# Fitting a nanobody to a helical face of a peptidylprolyl isomerase

A helical surface that mixes aromatic and aliphatic side chains with charged ones poses a double problem: a binder must cover the nonpolar patches while leaving the charges either solvated or paired. Here that surface belongs to a Flavobacteriales peptidylprolyl isomerase, possibly a single domain of it, and the binder is a 123-residue nanobody. All structures and effects below come from computational prediction, not measurement.

Target: MGKVTESEKKSIKAKFLEFQKKGLLSYGKYLKEQQESASKSESKDAYKKYISEQIESNNRRIKEIDDKSDEELDVTNNN

Starting nanobody: QVQLQESGGGLVQAGGSLRVSCAASGRTSSIQVMAWFRQAPGKEREFLAAMNTRGIKYYGDSVRGRFTISRDYAKNSVDLQLDGLRPEDTAVYYCAALGLISPGKFVDGYVYWGQGTQVTVSS

Modelled complex:
């Protein structure tokens, strides 16, 4: 295996964080579809609350990735 | 924790095709993303393609339309079909995987690498 520089390690990790985020965005779209389906049906309030909580949790994970990505890529705010 | 094994590299004439494969073993359930990179001598490692656990695919700009990533569920492998090969595609092709270190640490994944497989494209 060829050696990977520290700069390359940061770029590669940022790419993987980007891919994780794309997965969460796709799951978030699925959750919103479930939320719309529940509002059109006679779904119980407990299920509607569960879906809402899953959306909130998913949004928190997206934010965690965004925060981590800024840490890995932000070289202009070193002061 | 996770081991990756590339195969399928070799020598091919310009315009030809190769299929490189990456088999994963170990804690494969921890894998969130599998990806292909390549590195030519004297150059940085270049992203080619990736696939997540839901089968969503991502491609690098330089290889869009020529390379195709796919999953072989029976072999638990992620393959890259290399079509329309050119001499500038000559490189060592590396498989990579992002695997979670622990279930509770979603953003604290580790990047595992295979040993690489050489692809050489002659004119």
């Amino acid at each position: 295996m060829g050696k990977v520089t520290e700069s390359e390690k940061k770029s590669i990790k940022a790419k993987f964080l980007e891919f994780q985020k794309k997965g969460l965005l796709s799951y978030g779209k699925y959750l919103k579809e479930q939320q719309e389906s529940a509002s059109k049906s006679e779904s119980k309030d407990a299920y509607k609350k569960y879906i809402s909580e899953q959306i909130e949790s998913n949004n928190r994970r997206i934010k965690e990735i965004d925060d981590k990505s800024d840490e890995e890529l932000d070289v202009t705010n070193n002061n | 924790q996770v081991q990756l094994q590339e195969s399928g590299g070799g020598l091919v004439q310009a315009g030809g095709s190769l299929r490189v494969s990456c088999a994963a073993s170990g804690r494969t359930s921890s894998i969130q993303v599998m990806a292909w990179f390549r590195q030519a001598p004297g150059k940085e490692r270049e992203f080619l393609a990736a696939m997540n656990t839901r089968g969503i695919k991502y491609y690098g700009d330089s290889v869009r339309g020529r390379f195709t990533i796919s999953r072989d569920y029976a072999k638990n492998s992620v393959d890259l079909q290399l079509d329309g090969l050119r001499p500038e595609d000559t490189a060592v092709y590396y498989c990579a995987a992002l695997g979670l270190i622990s279930p509770g640490k979603f953003v604290d994944g580790y990047v595992y690498w295979g040993q690489g497989t050489q692809v050489t494209v002659s004119s």

Numbering runs sequentially along each chain and follows no antibody scheme. Each trial modifies the incumbent, the best design so far, and is compared with it.

## Trial 1: V33F

Binder V33, in CDR1, rests against target F16 and F19. The predicted effect of phenylalanine is negative, and the model cannot place the variant reliably. A ring may be too large beside these two aromatics.

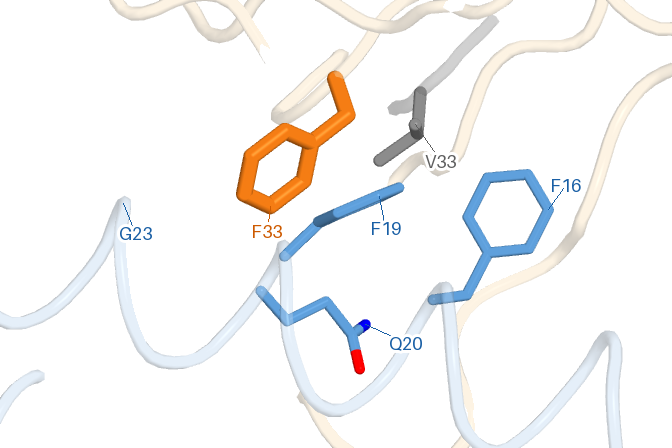
V33F near target F16, F19 and Q20, with the old side chain gray, the new one orange and target residues blue. The close-ups each come from a single predicted structure, whose polar contacts are dashed; some don't hold up in repeat predictions, and the text doesn't count them.

## Trial 2: A97N/F106T

Both substitutions lie in CDR3. A97 grazes target F16, while F106 lies against target Q20, L24, R61 and I65 and hydrogen-bonds to Q20 through its backbone. The pair scores below the incumbent, with no dependable binding geometry. Threonine probably cannot cover what the ring did, though A97N may also contribute.

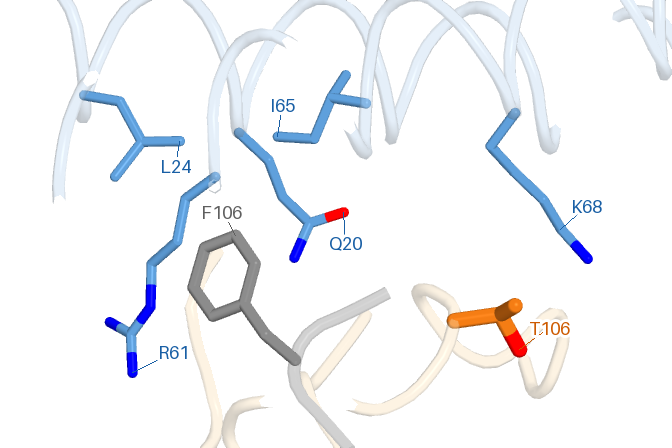
F106T overlaid on the earlier pose, with target Q20, L24, R61 and I65.

## Trial 3: A50L/L98F

Binder A50, in CDR2, touches target F19, and L98, in CDR3, touches target F16 and Q20. This variant ranks worse, and its placement is uncertain. Both substitutions add bulk against the target's phenylalanines, so either could cause crowding.

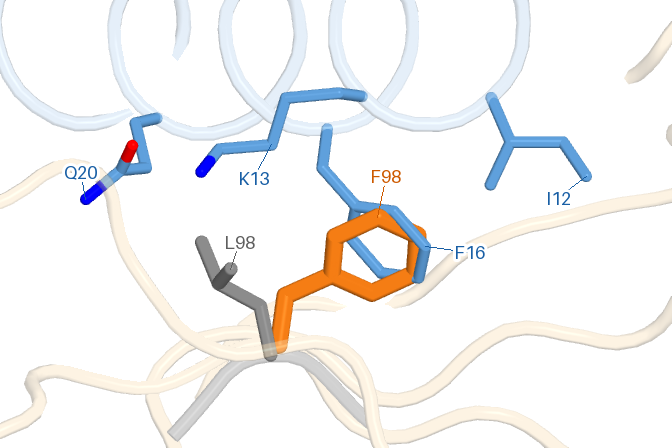
L98F overlaid on the earlier pose, with target I12, K13, F16 and Q20.

## Trial 4: Y58L

In CDR2, Y58 contacts target F19 and K22 and hydrogen-bonds to the F19 backbone. Leucine brings a predicted loss and no convincing complex. It has no polar group to offer the backbone or the lysine, which may be the cost.

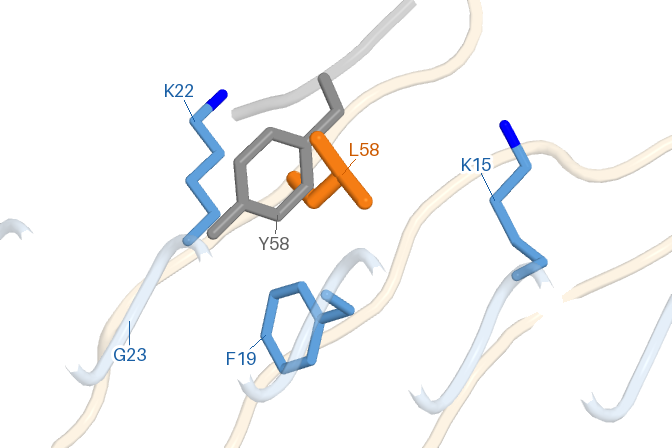
Y58L beside target F19 and K22.

## Trial 5: I56F

Binder I56, also in CDR2, only brushes target S26. Phenylalanine is expected to enhance affinity, and this variant becomes the incumbent. The ring lies across target K22, G23 and S26. Since glycine has no side chain, G23 plausibly leaves a flat patch of helix for a ring to cover. Elsewhere, binder V33 picks up target Q20, and V107 picks up L17 and K68.

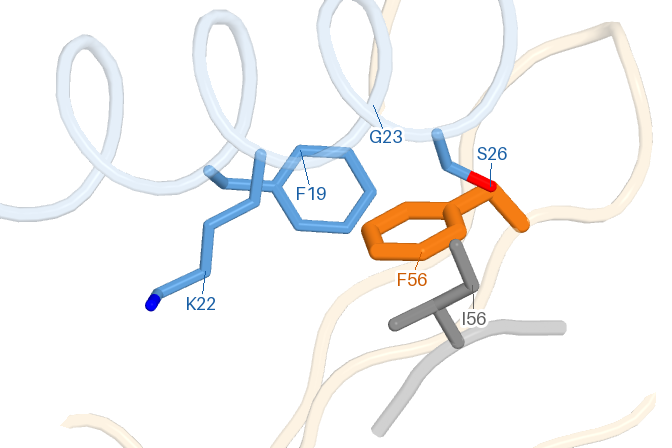
I56F with target K22, G23 and S26.

## Trial 6: D108N

CDR3 residue D108 forms a salt bridge with target K68. Asparagine scores below the incumbent and leaves the docking unresolved. The substitution keeps the shape but removes the charge, suggesting that the ion pair matters.

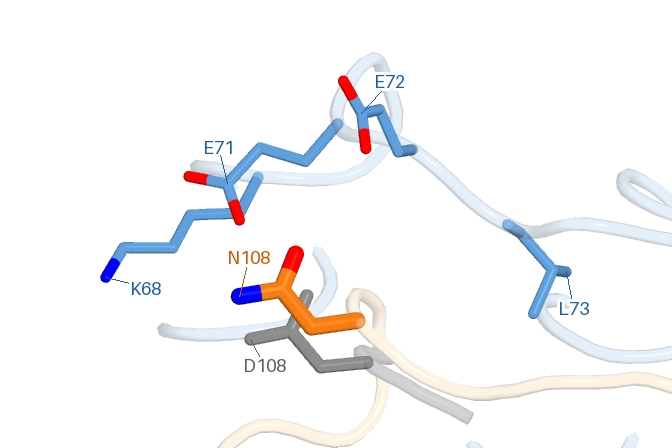
D108N near target K68, E71 and E72.

## Trial 7: V33A

In the incumbent, binder V33 meets target F16 and Q20. The predicted effect of trimming it to alanine is negative, with no trustworthy pose. Since phenylalanine also loses here, valine seems to fill a space of limited size.

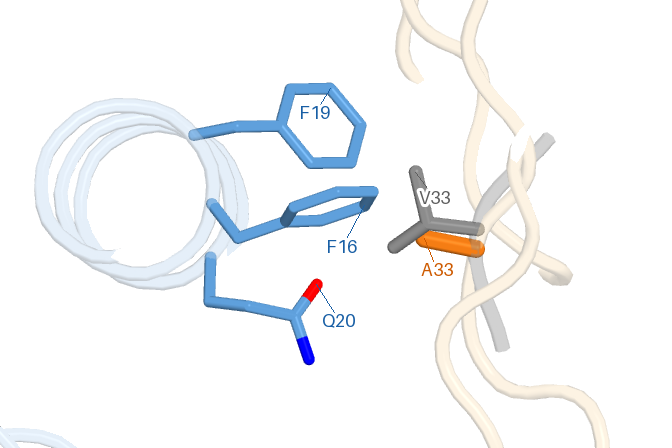
V33A with target F16, F19 and Q20.

## Trial 8: F106Y

Binder F106 now contacts target Q20, L24 and R61. Tyrosine ranks about level, so phenylalanine stays. Y106 keeps those contacts, adds I65 and makes a backbone hydrogen bond to target E64. The ring appears to do the work, and the extra contacts bring no evident benefit.

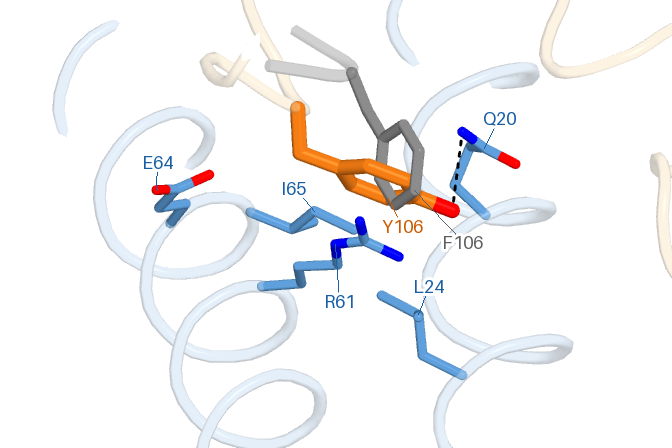
F106Y among target Q20, L24, R61, E64 and I65.

## Trial 9: A50R

The methyl group of binder A50 sits against target F19. Arginine produces a large predicted loss, and no reliable arrangement emerges. A long, charged side chain probably finds neither room nor solvent here, consistent with the loss for A50L/L98F.

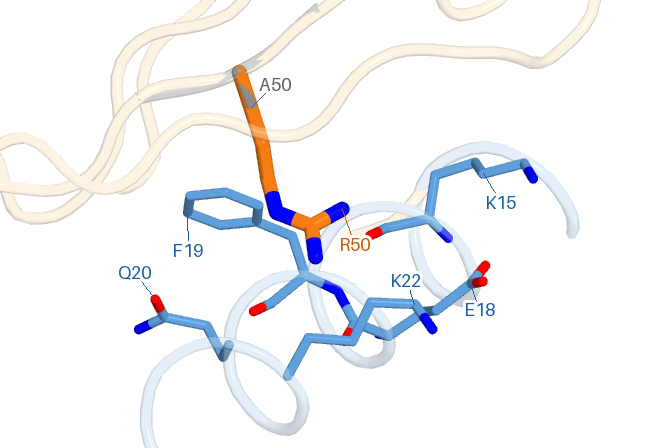
A50R overlaid on the earlier pose, with target K15, E18, F19 and K22.

## Trial 10: F56W/Y110L

Binder F56 covers target K22, G23 and S26, whereas Y110, in CDR3, has no persistent target contact. Together the substitutions rank worse, and the binding mode is unclear. Tryptophan may overfill the patch, or Y110 may support its own loop; the trial cannot separate these explanations.

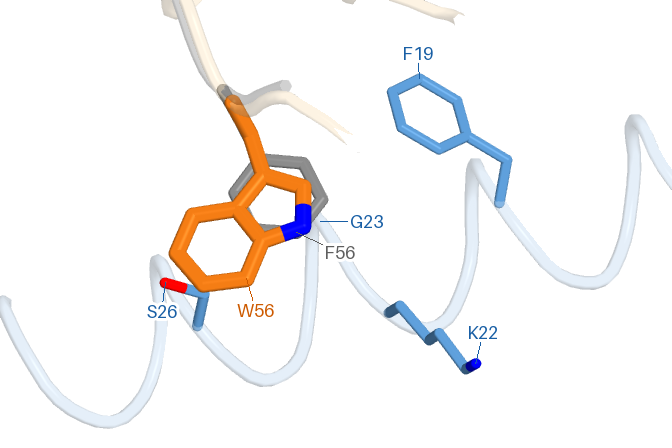
F56W with target F19, K22, G23 and S26.

## Trial 11: V107I

CDR3 residue V107 nestles among target L17, E64, I65 and K68. Isoleucine is expected to reduce affinity sharply, and the model settles on no firm pose. The substitution adds just one methylene, so the likely lesson is that this site has little spare room.

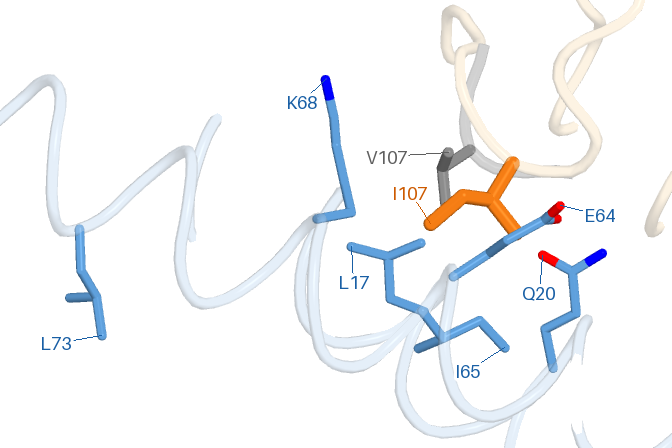
V107I among target L17, E64, I65 and K68.

## Trial 12: G109K

Binder G109, in CDR3, makes no lasting contact with the target in the incumbent. Lysine scores below it, without a well-defined complex. The contacts do not explain this, although repulsion from target K13, which the G109 backbone hydrogen-bonds to in the starting design, is possible.

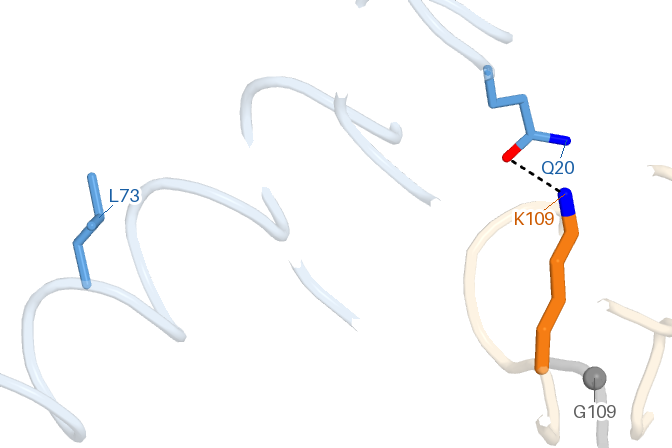
G109K with target Q20 and L73.

## Trial 13: G109Y/V111I

Here the same glycine becomes tyrosine, and nearby V111, which touches target F16, becomes isoleucine. The predicted gain is large, and the incumbent now carries I56F/G109Y/V111I. Y109 leans on target L17, which binder V107 no longer reaches, and I111 keeps the F16 contact. Both substitutions plausibly bury more nonpolar surface, but neither can be credited alone.

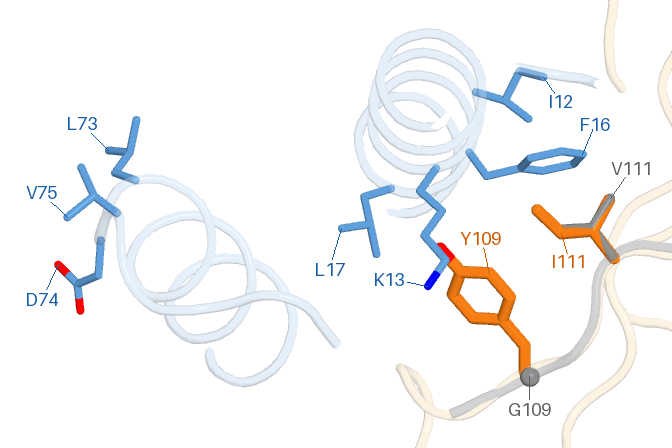
G109Y/V111I with target I12, K13, F16 and L17.

## Trial 14: Y58D

Binder Y58 still lies against target F19 and K22. Aspartate ranks better and is carried forward. D58 retains contact with F19 and forms a salt bridge with K22. Given the loss with leucine, the benefit probably comes from complementing the lysine's charge, not simply from removing a ring.

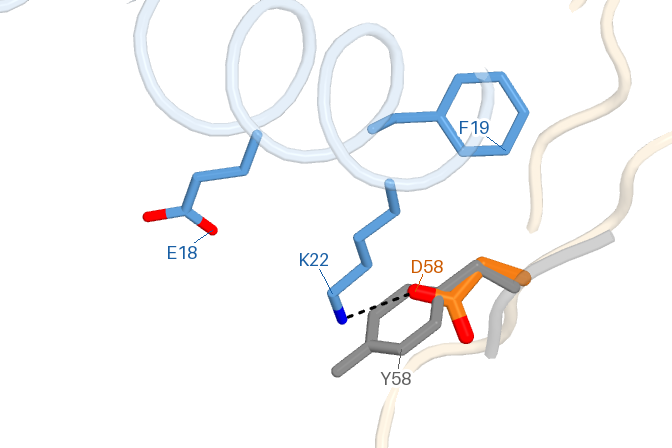
Y58D with target E18, F19 and K22.

## Trial 15: Y109D

Binder Y109 now contacts both target K13 and L17. With aspartate the predicted effect is strongly negative, and the variant has no credible pose. Both charges have now lost at this position, suggesting that it needs an uncharged surface against L17 and the aliphatic stem of K13.

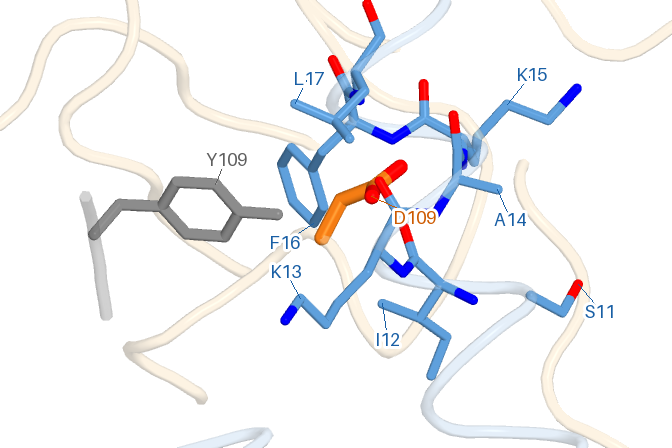
Y109D overlaid on the earlier pose, with target K13, F16 and L17.

## Trial 16: A35M/R54L

Binder A35, in CDR1, touches target F16. R54, in CDR2, rests on target Y27, close to the like-charged R61. The pair scores far below the incumbent. M35 reaches target K15, F16 and F19, L54 loses regular contact, and binder R45 gains a hydrogen bond to the target G2 backbone. Crowding by methionine or loss of the Y27 contact could each outweigh any relief from charge repulsion.

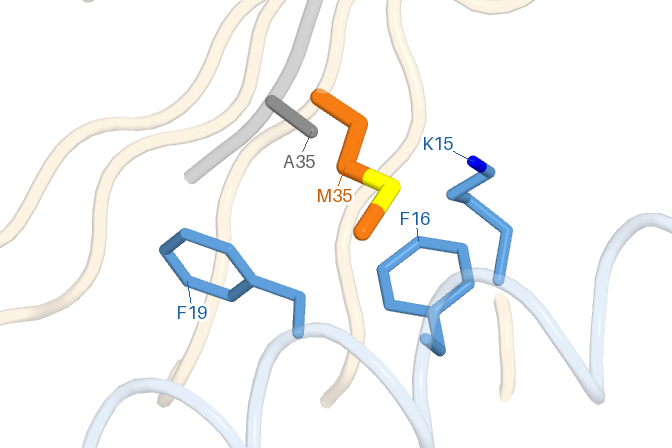
A35M with target K15, F16 and F19.

## Trial 17: A35R

This substitution alters only A35, the small side chain against target F16. Arginine ranks far worse and cannot be positioned with confidence. As with methionine, excess bulk is a plausible cause, here compounded by placing a charge in a nonpolar site.

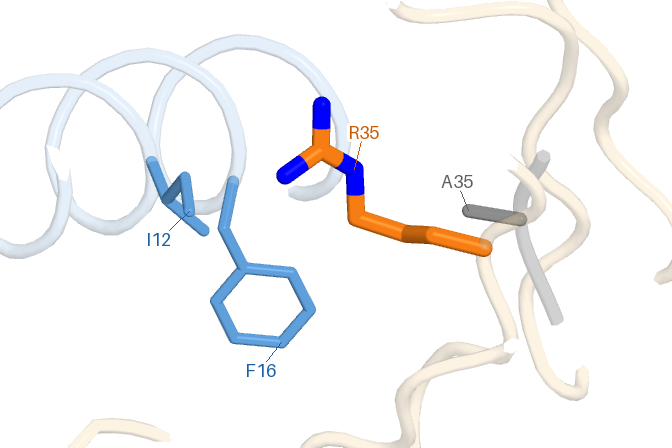
A35R with target I12 and F16.

## What the predictions favor

The best design overall is I56F/Y58D/G109Y/V111I. It ranks far better than the start, and its interface is predicted with confidence.

Final nanobody: QVQLQESGGGLVQAGGSLRVSCAASGRTSSIQVMAWFRQAPGKEREFLAAMNTRGFKDYGDSVRGRFTISRDYAKNSVDLQLDGLRPEDTAVYYCAALGLISPGKFVDYYIYWGQGTQVTVSS

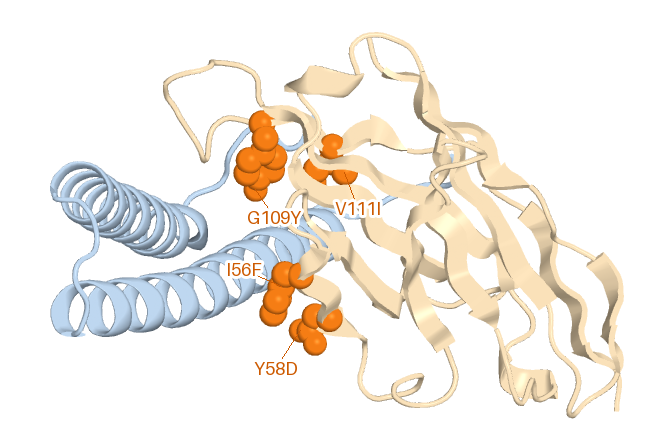
The final complex, with the target pale blue, the binder pale orange and side chains that differ from the start as orange spheres.

Target F16 and F19 form the center of the interface. Binder V33, A35, F37, L98 and I111 surround F16, while V33, A50, N52, F56 and D58 meet F19. Framework residues F37, F47 and W113 cover target I12 and K15, though they go untested. In this center the predictions favor valine at 33 and alanine at 35 and 50.

Around it, they favor aromatic rings: phenylalanine at binder 56 over target G23, phenylalanine or tyrosine at 106 against L24 and R61, and tyrosine at 109 against K13 and L17, accompanied by isoleucine at 111. Binder 107 does better with valine beside target I65. Aspartates are preferred at binder 58 and 108, where they can pair with target K22 and K68.

The modelled results argue against extra bulk at binder 33, 35, 50 and 107, shrinking V33, neutralizing D108, and placing a charge at 35, 50 or 109. A nearby lysine alone does not justify an acid: aspartate is favored opposite target K22, but disfavored where it replaces the ring against K13 and L17.